Designing a minibinder against a helical face of bacterioferritin

The surface this binder covers on bacterioferritin, a bacterial iron-storage protein, consists of two neighboring helices and a long loop running beside them. It mixes hydrophobic side chains with polar and charged ones, and the binder is a helical protein of 85 residues. Every structure and binding outcome here is computed rather than measured.

Target sequence: MKGDKAVLSALNDVLMAELTAINIYYIHFKMQMNWGYEKLAAHSREESMGEMKHADEMIERILFLDGIPNMQKYDTVLVGDDVEAQLKNQYKIELAHVTRLRKHIKTCIDKTDFGTKEILDGILEDTEESVDWLETQFNRIKDIGIQNYLAENMSKDN

Starting binder: MSKKMQFKVQLVIAIVFLMSGNVGEDGFFEKFSKYVDIAQEIDENDKEKQIELYELLYEEVKDKDSKRAKVAKKIIKEQIEKLKQ

Predicted complex (target, then binder):
């Protein structure tokens, strides 16, 4: 089915962000595993897998609309050198993605592409859940300090 | 390999696996992680080993004829061509 040009551009912009996020969460997962923060690493792994699912949905929709996935564009890499920097960088990425998704959902409404809107609504919900999780982590760090937070996120057999 | 180069290679690996259509299969993430680990051991100046990595990735999609697989094959060939320059 031939898709609207503005909708295809929006889907490719979301795809670029999803591809970037896959790798940032994957790198954070590997660093956290290396540092022994296995509970935190498990969460980062799940986030990377979730972004892969979102990228897959974008690719599938772009192809259905007779578009071409833009696989050569990616955003700035914000890898954190410690857990607090990693969480802050993830928060920046997730908040920017909320703004991105809201803008592109409006484009889908304006172009009467409600099938694409439904897909982006689901991604927005997942993105907002990630924002909520990160804000919970910042509140925990504020309440118990970074050292106790890190200890809590080591192996569950600890 | 530099963090910038590592990120670029990981992005290509992610794209190839997404375009293979294997996202929901058992062991998908482990296989993706295995290729990332191979890439991390390659010297960023060793173009011959980098080409070998992309040839291994090509084997993952070689026998697939889907629209996704055709895009993955093209991306891999472009990376190999850039390395041969």
């Amino acid at each position: 089915m031939k898709g609207d040009k503005a909708v295809l551009s929006a889907l490719n912009d979301v795809l670029m962000a999803e591809l970037t996020a896959i790798n940032i969460y994957y790198i954070h997962f590997k660093m956290q595993m290396n540092w022994g923060y296995e509970k935190l690493a498990a969460h980062s792994r799940e986030e990377s897998m979730g972004e892969m699912k979102h990228a897959d949905e974008m690719i599938e929709r772009i192809l259905f609309l007779d578009g071409i996935p833009n696989m050569q564009k990616y955003d700035t890499v914000l890898v954190g050198d410690d857990v607090e920097a990693q969480l802050k960088n993830q928060y920046k990425i997730e908040l920017a993605h909320v703004t991105r998704l809201r803008k592109h959902i409006k484009t889908c409404i304006d172009k009467t592409d409600f099938g694409t809107k439904e897909i982006l609504d689901g991604i927005l919900e997942d993105t907002e859940e990630s924002v909520d999780w990160l804000e919970t982590q910042f509140n925990r760090i504020k309440d118990i300090g970074i050292q106790n937070y890190l200890a809590e996120n080591m192996s569950k057999d600890n | 390999m530099s963090k910038k180069m590592q990120f670029k290679v990981q992005l290509v690996i992610a794209i190839v696996f997404l375009m293979s259509g294997n996202v929901g299969e058992d062991g998908f993430f482990e296989k993706f992680s295995k290729y990332v680990d191979i890439a991390q051991e390659i010297d960023e100046n060793d173009k011959e080993k980098q080409i070998e990595l992309y040839e291994l990735l090509y084997e993952e999609v070689k026998d697939k004829d889907s629209k996704r697989a055709k895009v993955a094959k093209k991306i891999i060939k472009e990376q190999i061509e850039k390395l041969k320059q």

At the start, the binder's first helix lays Phe7, Leu11, Ile15, Leu18 and Met19 along a strip running from target Tyr74 past Met71 to Ile59. Its second helix brings Phe28, Phe29 and Phe32 to the area around target Tyr26 and Met52, and Arg68 on its fourth helix pairs with target Asp56. Each candidate adds substitutions to the template, meaning the best design so far, and is compared with it.

Summary for p.Met19Arg + p.Val23Leu: a predicted setback. The larger leucine in the binder's loop keeps target Asp56 and reaches Met52 and Lys53. On the first helix, however, arginine retains target Ile59 but loses Met71. A charge in this hydrophobic spot may cost more than the loop gains, and the starting design remains the template.

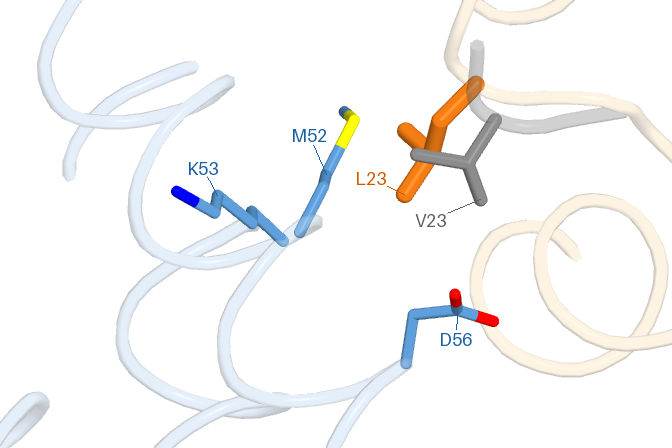
The p.Val23Leu site with target Met52, Lys53 and Asp56, showing the old side chain in gray, the new one in orange and target residues in blue. Here and below, any dashes link polar atoms that lie close in one sampled model; the text goes by what most predictions agree on, which may be fewer bonds.

Here's my read on p.Ile15Leu + p.Gly24Asp: probably a gain in predicted affinity. Binder Ile15 touches only target Met71, whereas leucine, branching farther from the backbone, also reaches target Leu19, Ile59 and Pro69 in a shifted pose. The new loop aspartate just grazes target Lys53. Fuller hydrophobic packing is the likelier explanation, though the substitutions are not separated. Both enter the template.

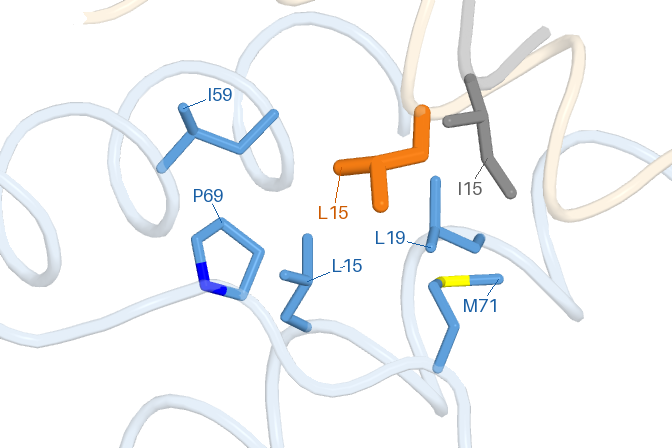
The p.Ile15Leu site with target Leu15, Leu19, Ile59, Pro69 and Met71.

When p.Leu11Phe + p.Leu15Lys + p.Arg68Leu is applied, predicted binding weakens. The pose shifts, and binder Phe11 trades target Met71 for Lys73. Binder Lys15 hydrogen-bonds to the backbone of target Met71 but gives up target Leu19, Ile59 and Pro69, while binder Leu68 cannot keep the salt bridge to target Asp56. The new polar contact seems poor compensation, and the template stays.

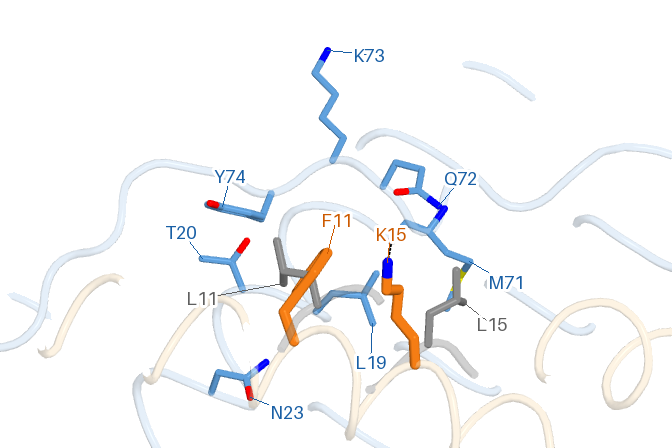
The p.Leu11Phe + p.Leu15Lys sites with target Leu19, Met71, Lys73 and Tyr74.

With p.Lys8Glu + p.Met19Leu + p.Asp26Glu, the binder is predicted to hold the target more avidly. Binder Glu8 rests on target Tyr74 as lysine did, binder Leu19 keeps target Ile59 but drops Pro69, and binder position 26 has no steady contact in either form. Elsewhere, binder Leu11 gains target Met16 and binder Val71 gains target Pro69. The substituted residues' own contacts do not explain the gain, but all three are carried forward.

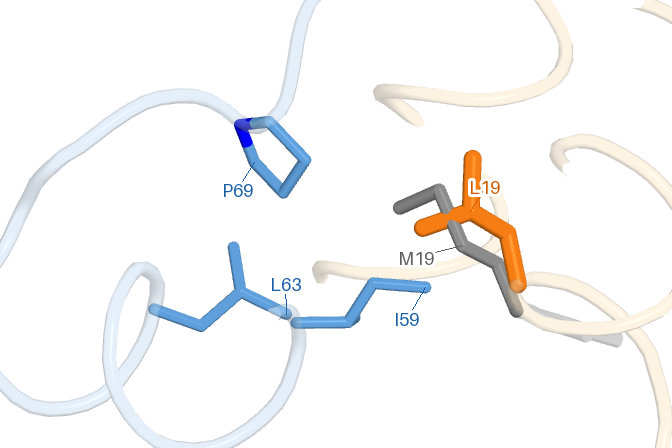
The p.Met19Leu site with target Ile59, Leu63 and Pro69.

Summary for p.Glu30Leu + p.Phe32Trp: a large predicted setback. On the binder's second helix, leucine abolishes Glu30's salt bridge to target Arg45. Tryptophan keeps the phenylalanine's partners, target Ile22, Tyr26 and Met52, and adds Asn23, yet binder Asp37 loses its hydrogen bond to target Tyr26. The missing charge pair, the bulkier ring or both could be responsible. Neither substitution is kept.

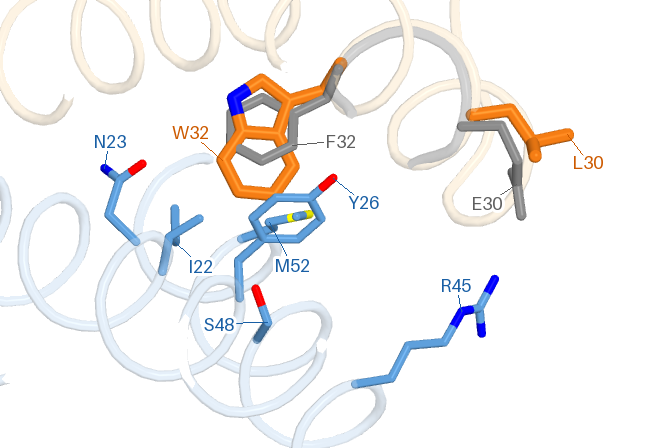
The p.Glu30Leu + p.Phe32Trp sites with target Ile22, Asn23, Tyr26, Arg45 and Met52.

Here's my read on p.Asp24Val + p.Phe29Leu + p.Lys67Tyr: probably a steep loss in computed affinity. Binder Leu29 keeps most of the old ring's neighbors but no longer meets the target's own Phe29. In the binder's loop, Val24 makes no steady contact and Val23 comes off target Lys53 and Asp56. Binder Tyr67 lies on target Leu63 as lysine did. Lost aromatic packing and a loosened loop are both plausible causes, and the template is unchanged.

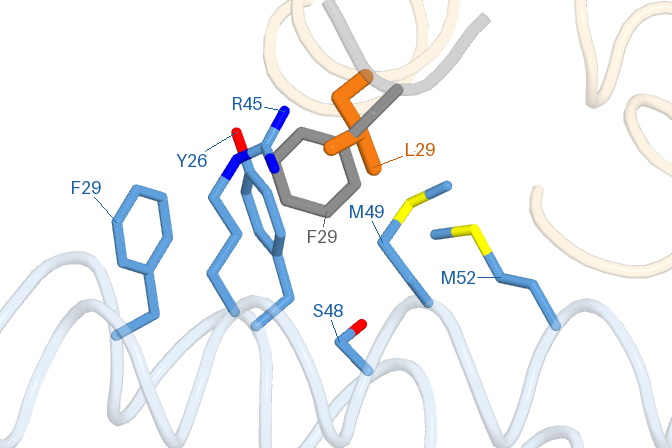
The p.Phe29Leu site with target Tyr26, Phe29, Arg45, Met49 and Met52.

When p.Leu18Phe + p.Phe32Trp + p.Ile75Lys is applied, modelled binding should weaken sharply. The binder adopts a different pose. Its Phe18 loses leucine's hold on target Met52 and Ile59, its Trp32 keeps only target Met52, and its Lys75 loses a faint touch on target Pro69. The larger rings may not fit the original arrangement, though such a move makes blame hard to assign. The candidate is dropped.

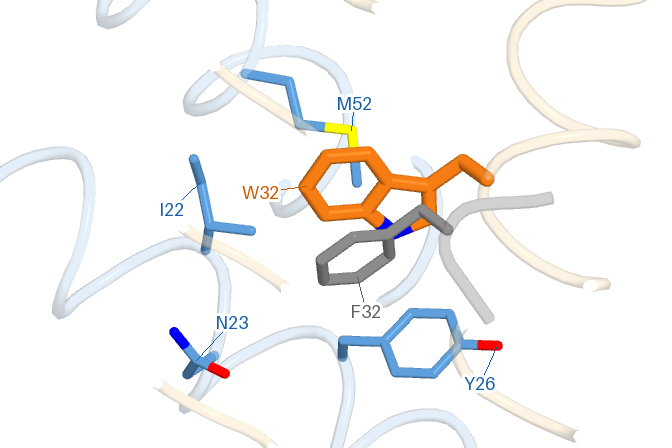
The p.Phe32Trp site with target Ile22, Asn23, Tyr26 and Met52.

With p.Phe7Gln + p.Glu8Asn + p.Gln10Val, the binder may well bind far less avidly, by prediction. Binder Phe7 spans target Thr20, Asn23, Ile24, Ile27, Tyr74 and Val77, while glutamine only brushes Tyr74. Binder Asn8 lets go of that tyrosine, and binder Val10 moves from target Asn23 to Leu19 and Tyr74 as the pose shifts. Vacating the ring's broad seat is probably the main cost. The template stands.

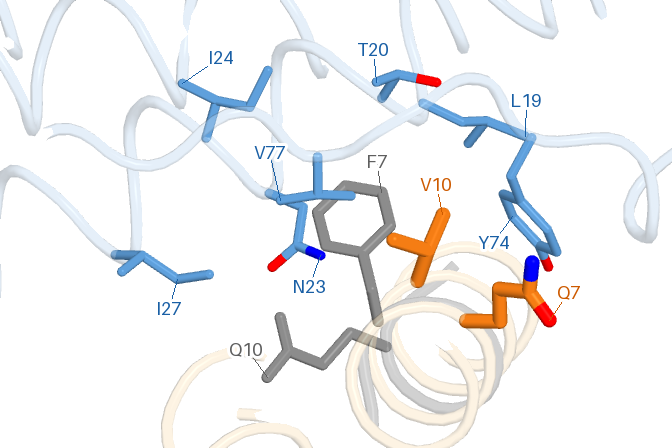
The p.Phe7Gln + p.Gln10Val sites with target Leu19, Thr20, Asn23, Ile24, Ile27, Tyr74 and Val77.

Summary for p.Lys4Ala + p.Leu15Tyr + p.Asp37Glu: a neutral change in predicted binding. Binder Tyr15 keeps leucine's partners, extends to target Leu15, and hydrogen-bonds to the backbone of target Pro69 and Asn70. Meanwhile, binder position 4 loses its backbone hydrogen bond to target Tyr74, and binder Glu37 keeps a salt bridge to target Lys30 but loses the bond to Tyr26. Gains and losses may cancel, and the template is retained.

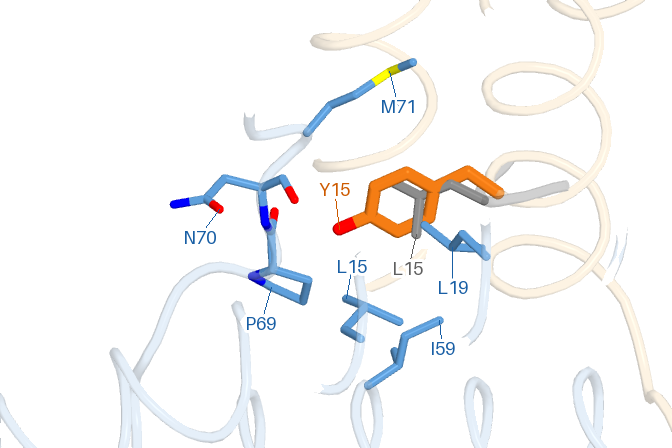
The p.Leu15Tyr site with target Leu15, Leu19, Ile59, Pro69, Asn70 and Met71.

Here's my read on p.Phe7Gln + p.Leu15Ile + p.Arg68Asn: probably a major loss in predicted affinity. Binder Gln7 finds backbone-mediated hydrogen bonds with target Asn23 and Val77, but of the ring's packing only target Ile27 remains. Binder Ile15 falls short of target Ile59, and the short, neutral Asn68 gives up both target Ile59 and the Asp56 salt bridge. Each substitution could contribute, and none is adopted.

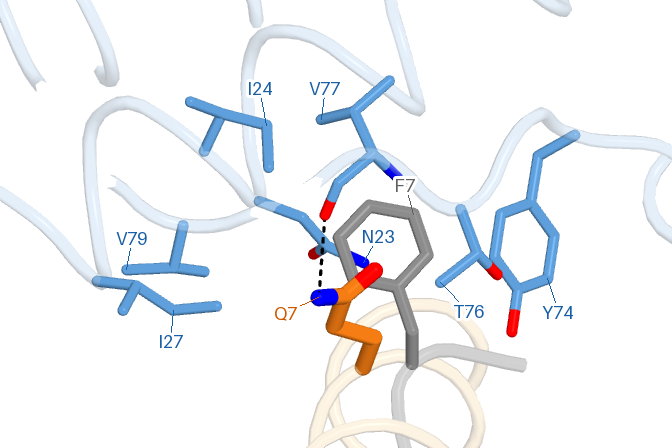
The p.Phe7Gln site with target Asn23, Ile24, Ile27, Tyr74 and Val77.

When p.Leu11Ile + p.Phe29Tyr is applied, contact with the target is expected to weaken. Binder Leu11 nestles among target Met16, Leu19, Met71 and Tyr74, but isoleucine holds none of them steadily. Binder Tyr29 stays on target Tyr26, Phe29 and Arg45 while losing Met49 and Met52. These sites seem sensitive even to altered branching or an added hydroxyl, so the template keeps its place.

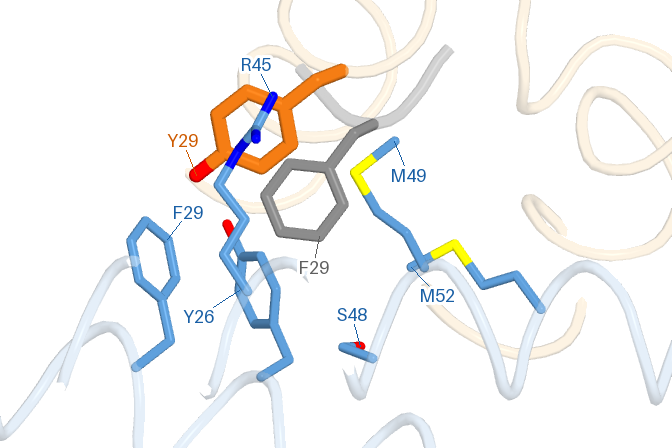
The p.Phe29Tyr site with target Tyr26, Phe29, Arg45, Met49 and Met52.

With p.Glu8Asp + p.Phe32Thr + p.Arg68Lys, the modelled binder grips the target much less avidly. Binder Lys68 preserves arginine's contacts with target Asp56 and Ile59. The shorter binder Asp8 loses target Tyr74, and binder Thr32 keeps target Tyr26 but not Ile22 or Met52. As the pose shifts, binder Phe7 also slips off target Thr20, Asn23 and Ile24. Losing the ring at position 32 is my main suspect, and the template carries on.

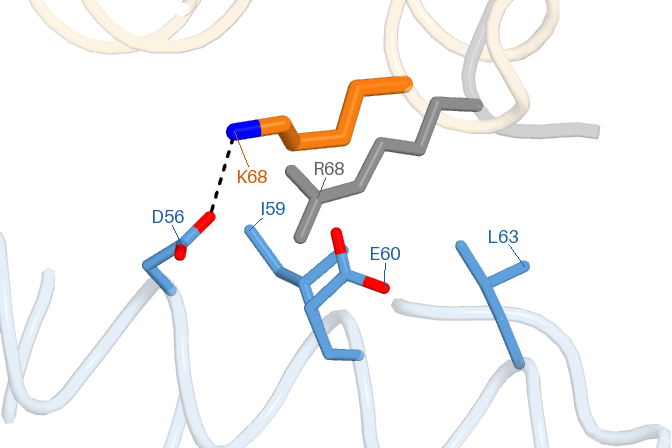
The p.Arg68Lys site with target Asp56, Ile59, Glu60 and Leu63.

Summary for p.Phe7Gln + p.Leu18Ala + p.Glu30Asp: a severe predicted setback. Binder Gln7 retains only target Val77. Binder Ala18 loses target Met52 and barely reaches Ile59, and binder Asp30, a carbon shorter than glutamate, no longer forms the salt bridge to target Arg45. Smaller side chains appear to loosen both of the binder's main helices, and none is kept.

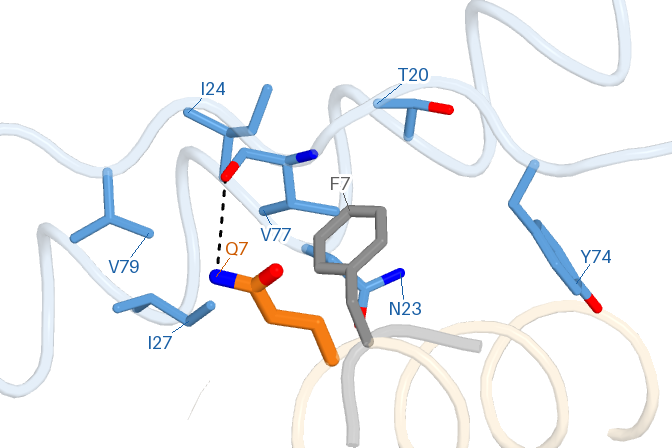
The p.Phe7Gln site with target Thr20, Asn23, Ile24, Ile27, Tyr74 and Val77.

Here's my read on p.Phe7Leu + p.Asp24Val + p.Arg68Leu: probably a large drop in computed affinity. Binder Leu7 touches only target Tyr74, which suggests that hydrophobicity alone cannot replace the ring. Binder Val24 loses aspartate's slight contact with target Lys53, and binder Leu68 exchanges target Asp56 and Ile59 for Leu63. The template is again unchanged.

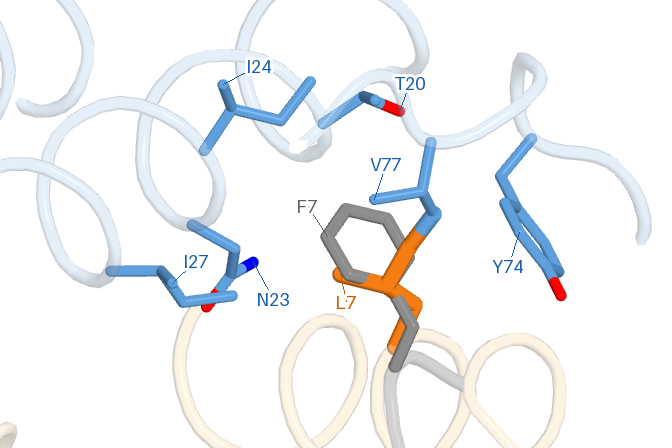
The p.Phe7Leu site with target Thr20, Asn23, Ile24, Ile27, Tyr74 and Val77.

When p.Lys4Ala + p.Val23Ile is applied, predicted binding weakens. The binder's loop residue Val23 sits against target Met52, Lys53 and Asp56, while isoleucine makes no steady contact. Binder positions 4 and 8 both come off target Tyr74. Since p.Lys4Ala also appears in the neutral candidate, the loop substitution looks more suspect, although other changes could have masked a cost there. Neither is carried forward.

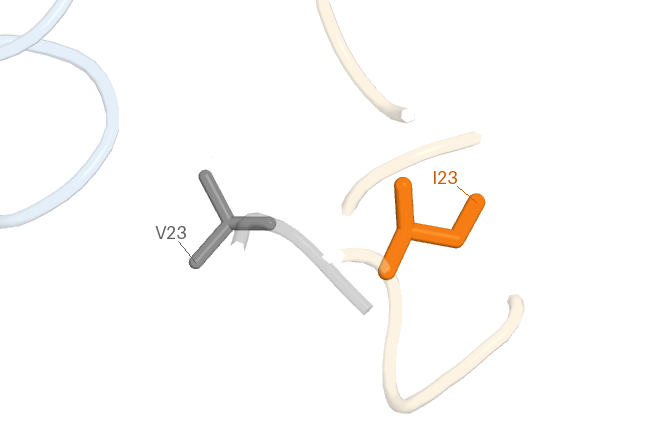
The p.Val23Ile site, with the old binder laid onto the new pose and no target residue close enough to be drawn.

With p.Lys4Glu + p.Phe7Leu + p.Val36Ser, the binder is expected to bind far less avidly. Binder Leu7 keeps target Ile27 and Val77 and makes a backbone hydrogen bond to Asn23, but leaves Thr20, Ile24 and Tyr74. Binder Glu4 also loses target Tyr74, and binder Ser36 only skims target Tyr26, which valine packed against. Leucine again seems too small for position 7, and the template holds.

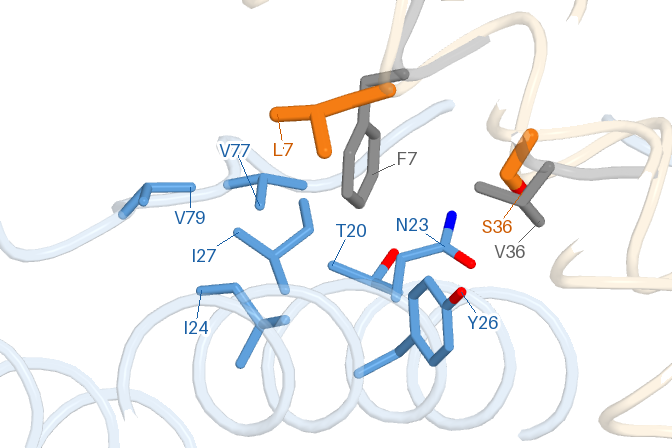
The p.Phe7Leu + p.Val36Ser sites with target Thr20, Asn23, Ile24, Tyr26, Ile27 and Val77.

Summary for p.Gln10Met + p.Phe17Leu: a predicted improvement. Binder Met10 keeps glutamine's contact with target Asn23 and adds Ile27, a good match for its nonpolar chain. Binder position 17 has no steady contact before or after. Elsewhere, binder Glu25 takes over target Met52 and Lys53 from binder Val23, forming a salt bridge with the lysine. Either the added packing or this rearrangement could explain the gain, and both substitutions are kept.

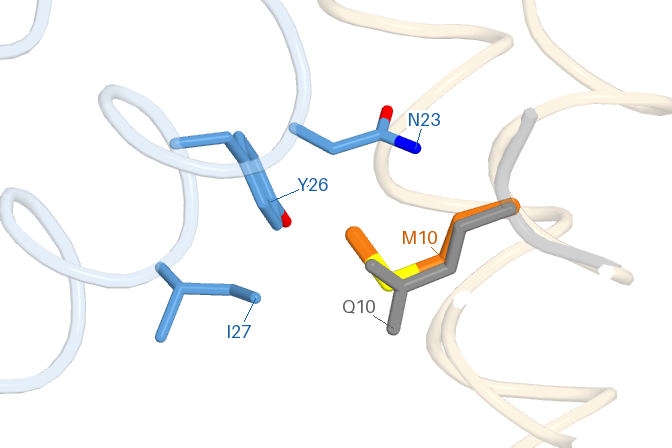
The p.Gln10Met site with target Asn23, Tyr26 and Ile27.

That candidate is the best overall, with a confidently modelled interface and predicted binding far better than the start. It carries p.Lys8Glu + p.Gln10Met + p.Ile15Leu + p.Phe17Leu + p.Met19Leu + p.Gly24Asp + p.Asp26Glu.

Final binder: MSKKMQFEVMLVIALVLLLSGNVDEEGFFEKFSKYVDIAQEIDENDKEKQIELYELLYEEVKDKDSKRAKVAKKIIKEQIEKLKQ

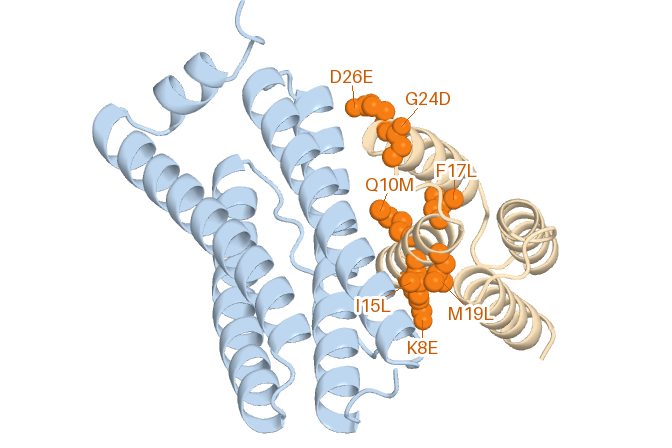
The whole final complex, with the target in pale blue, the binder in pale orange and side chains that differ from the start as orange spheres.

Because substitutions always come in groups, the lessons for individual positions are inferences. On the binder's first helix, the predictions favor phenylalanine at 7, spread between target Ile24, Ile27, Tyr74 and Val77, with methionine at 10 beside it. They favor leucines at 11, 15, 18 and 19 along the strip formed by target Leu19, Met52, Ile59 and Met71, though position 15 also appears to have room for tyrosine. On the second helix, they favor keeping phenylalanines at 28, 29 and 32, around target Ile22, Tyr26, Phe29 and Met52.

Around that core, the favored design has complementary charges: binder Glu25 and Glu26 meet target Lys53 and Arg45, while binder Lys67 meets target Asp66 and binder Arg68 meets target Asp56 and Glu60. The predictions argue against shrinking the ring at binder position 7, resizing the one at 32, putting positive charges at 15 or 19, and removing the charge at 68. What they favor is closely fitted hydrophobic packing with salt bridges at its edge.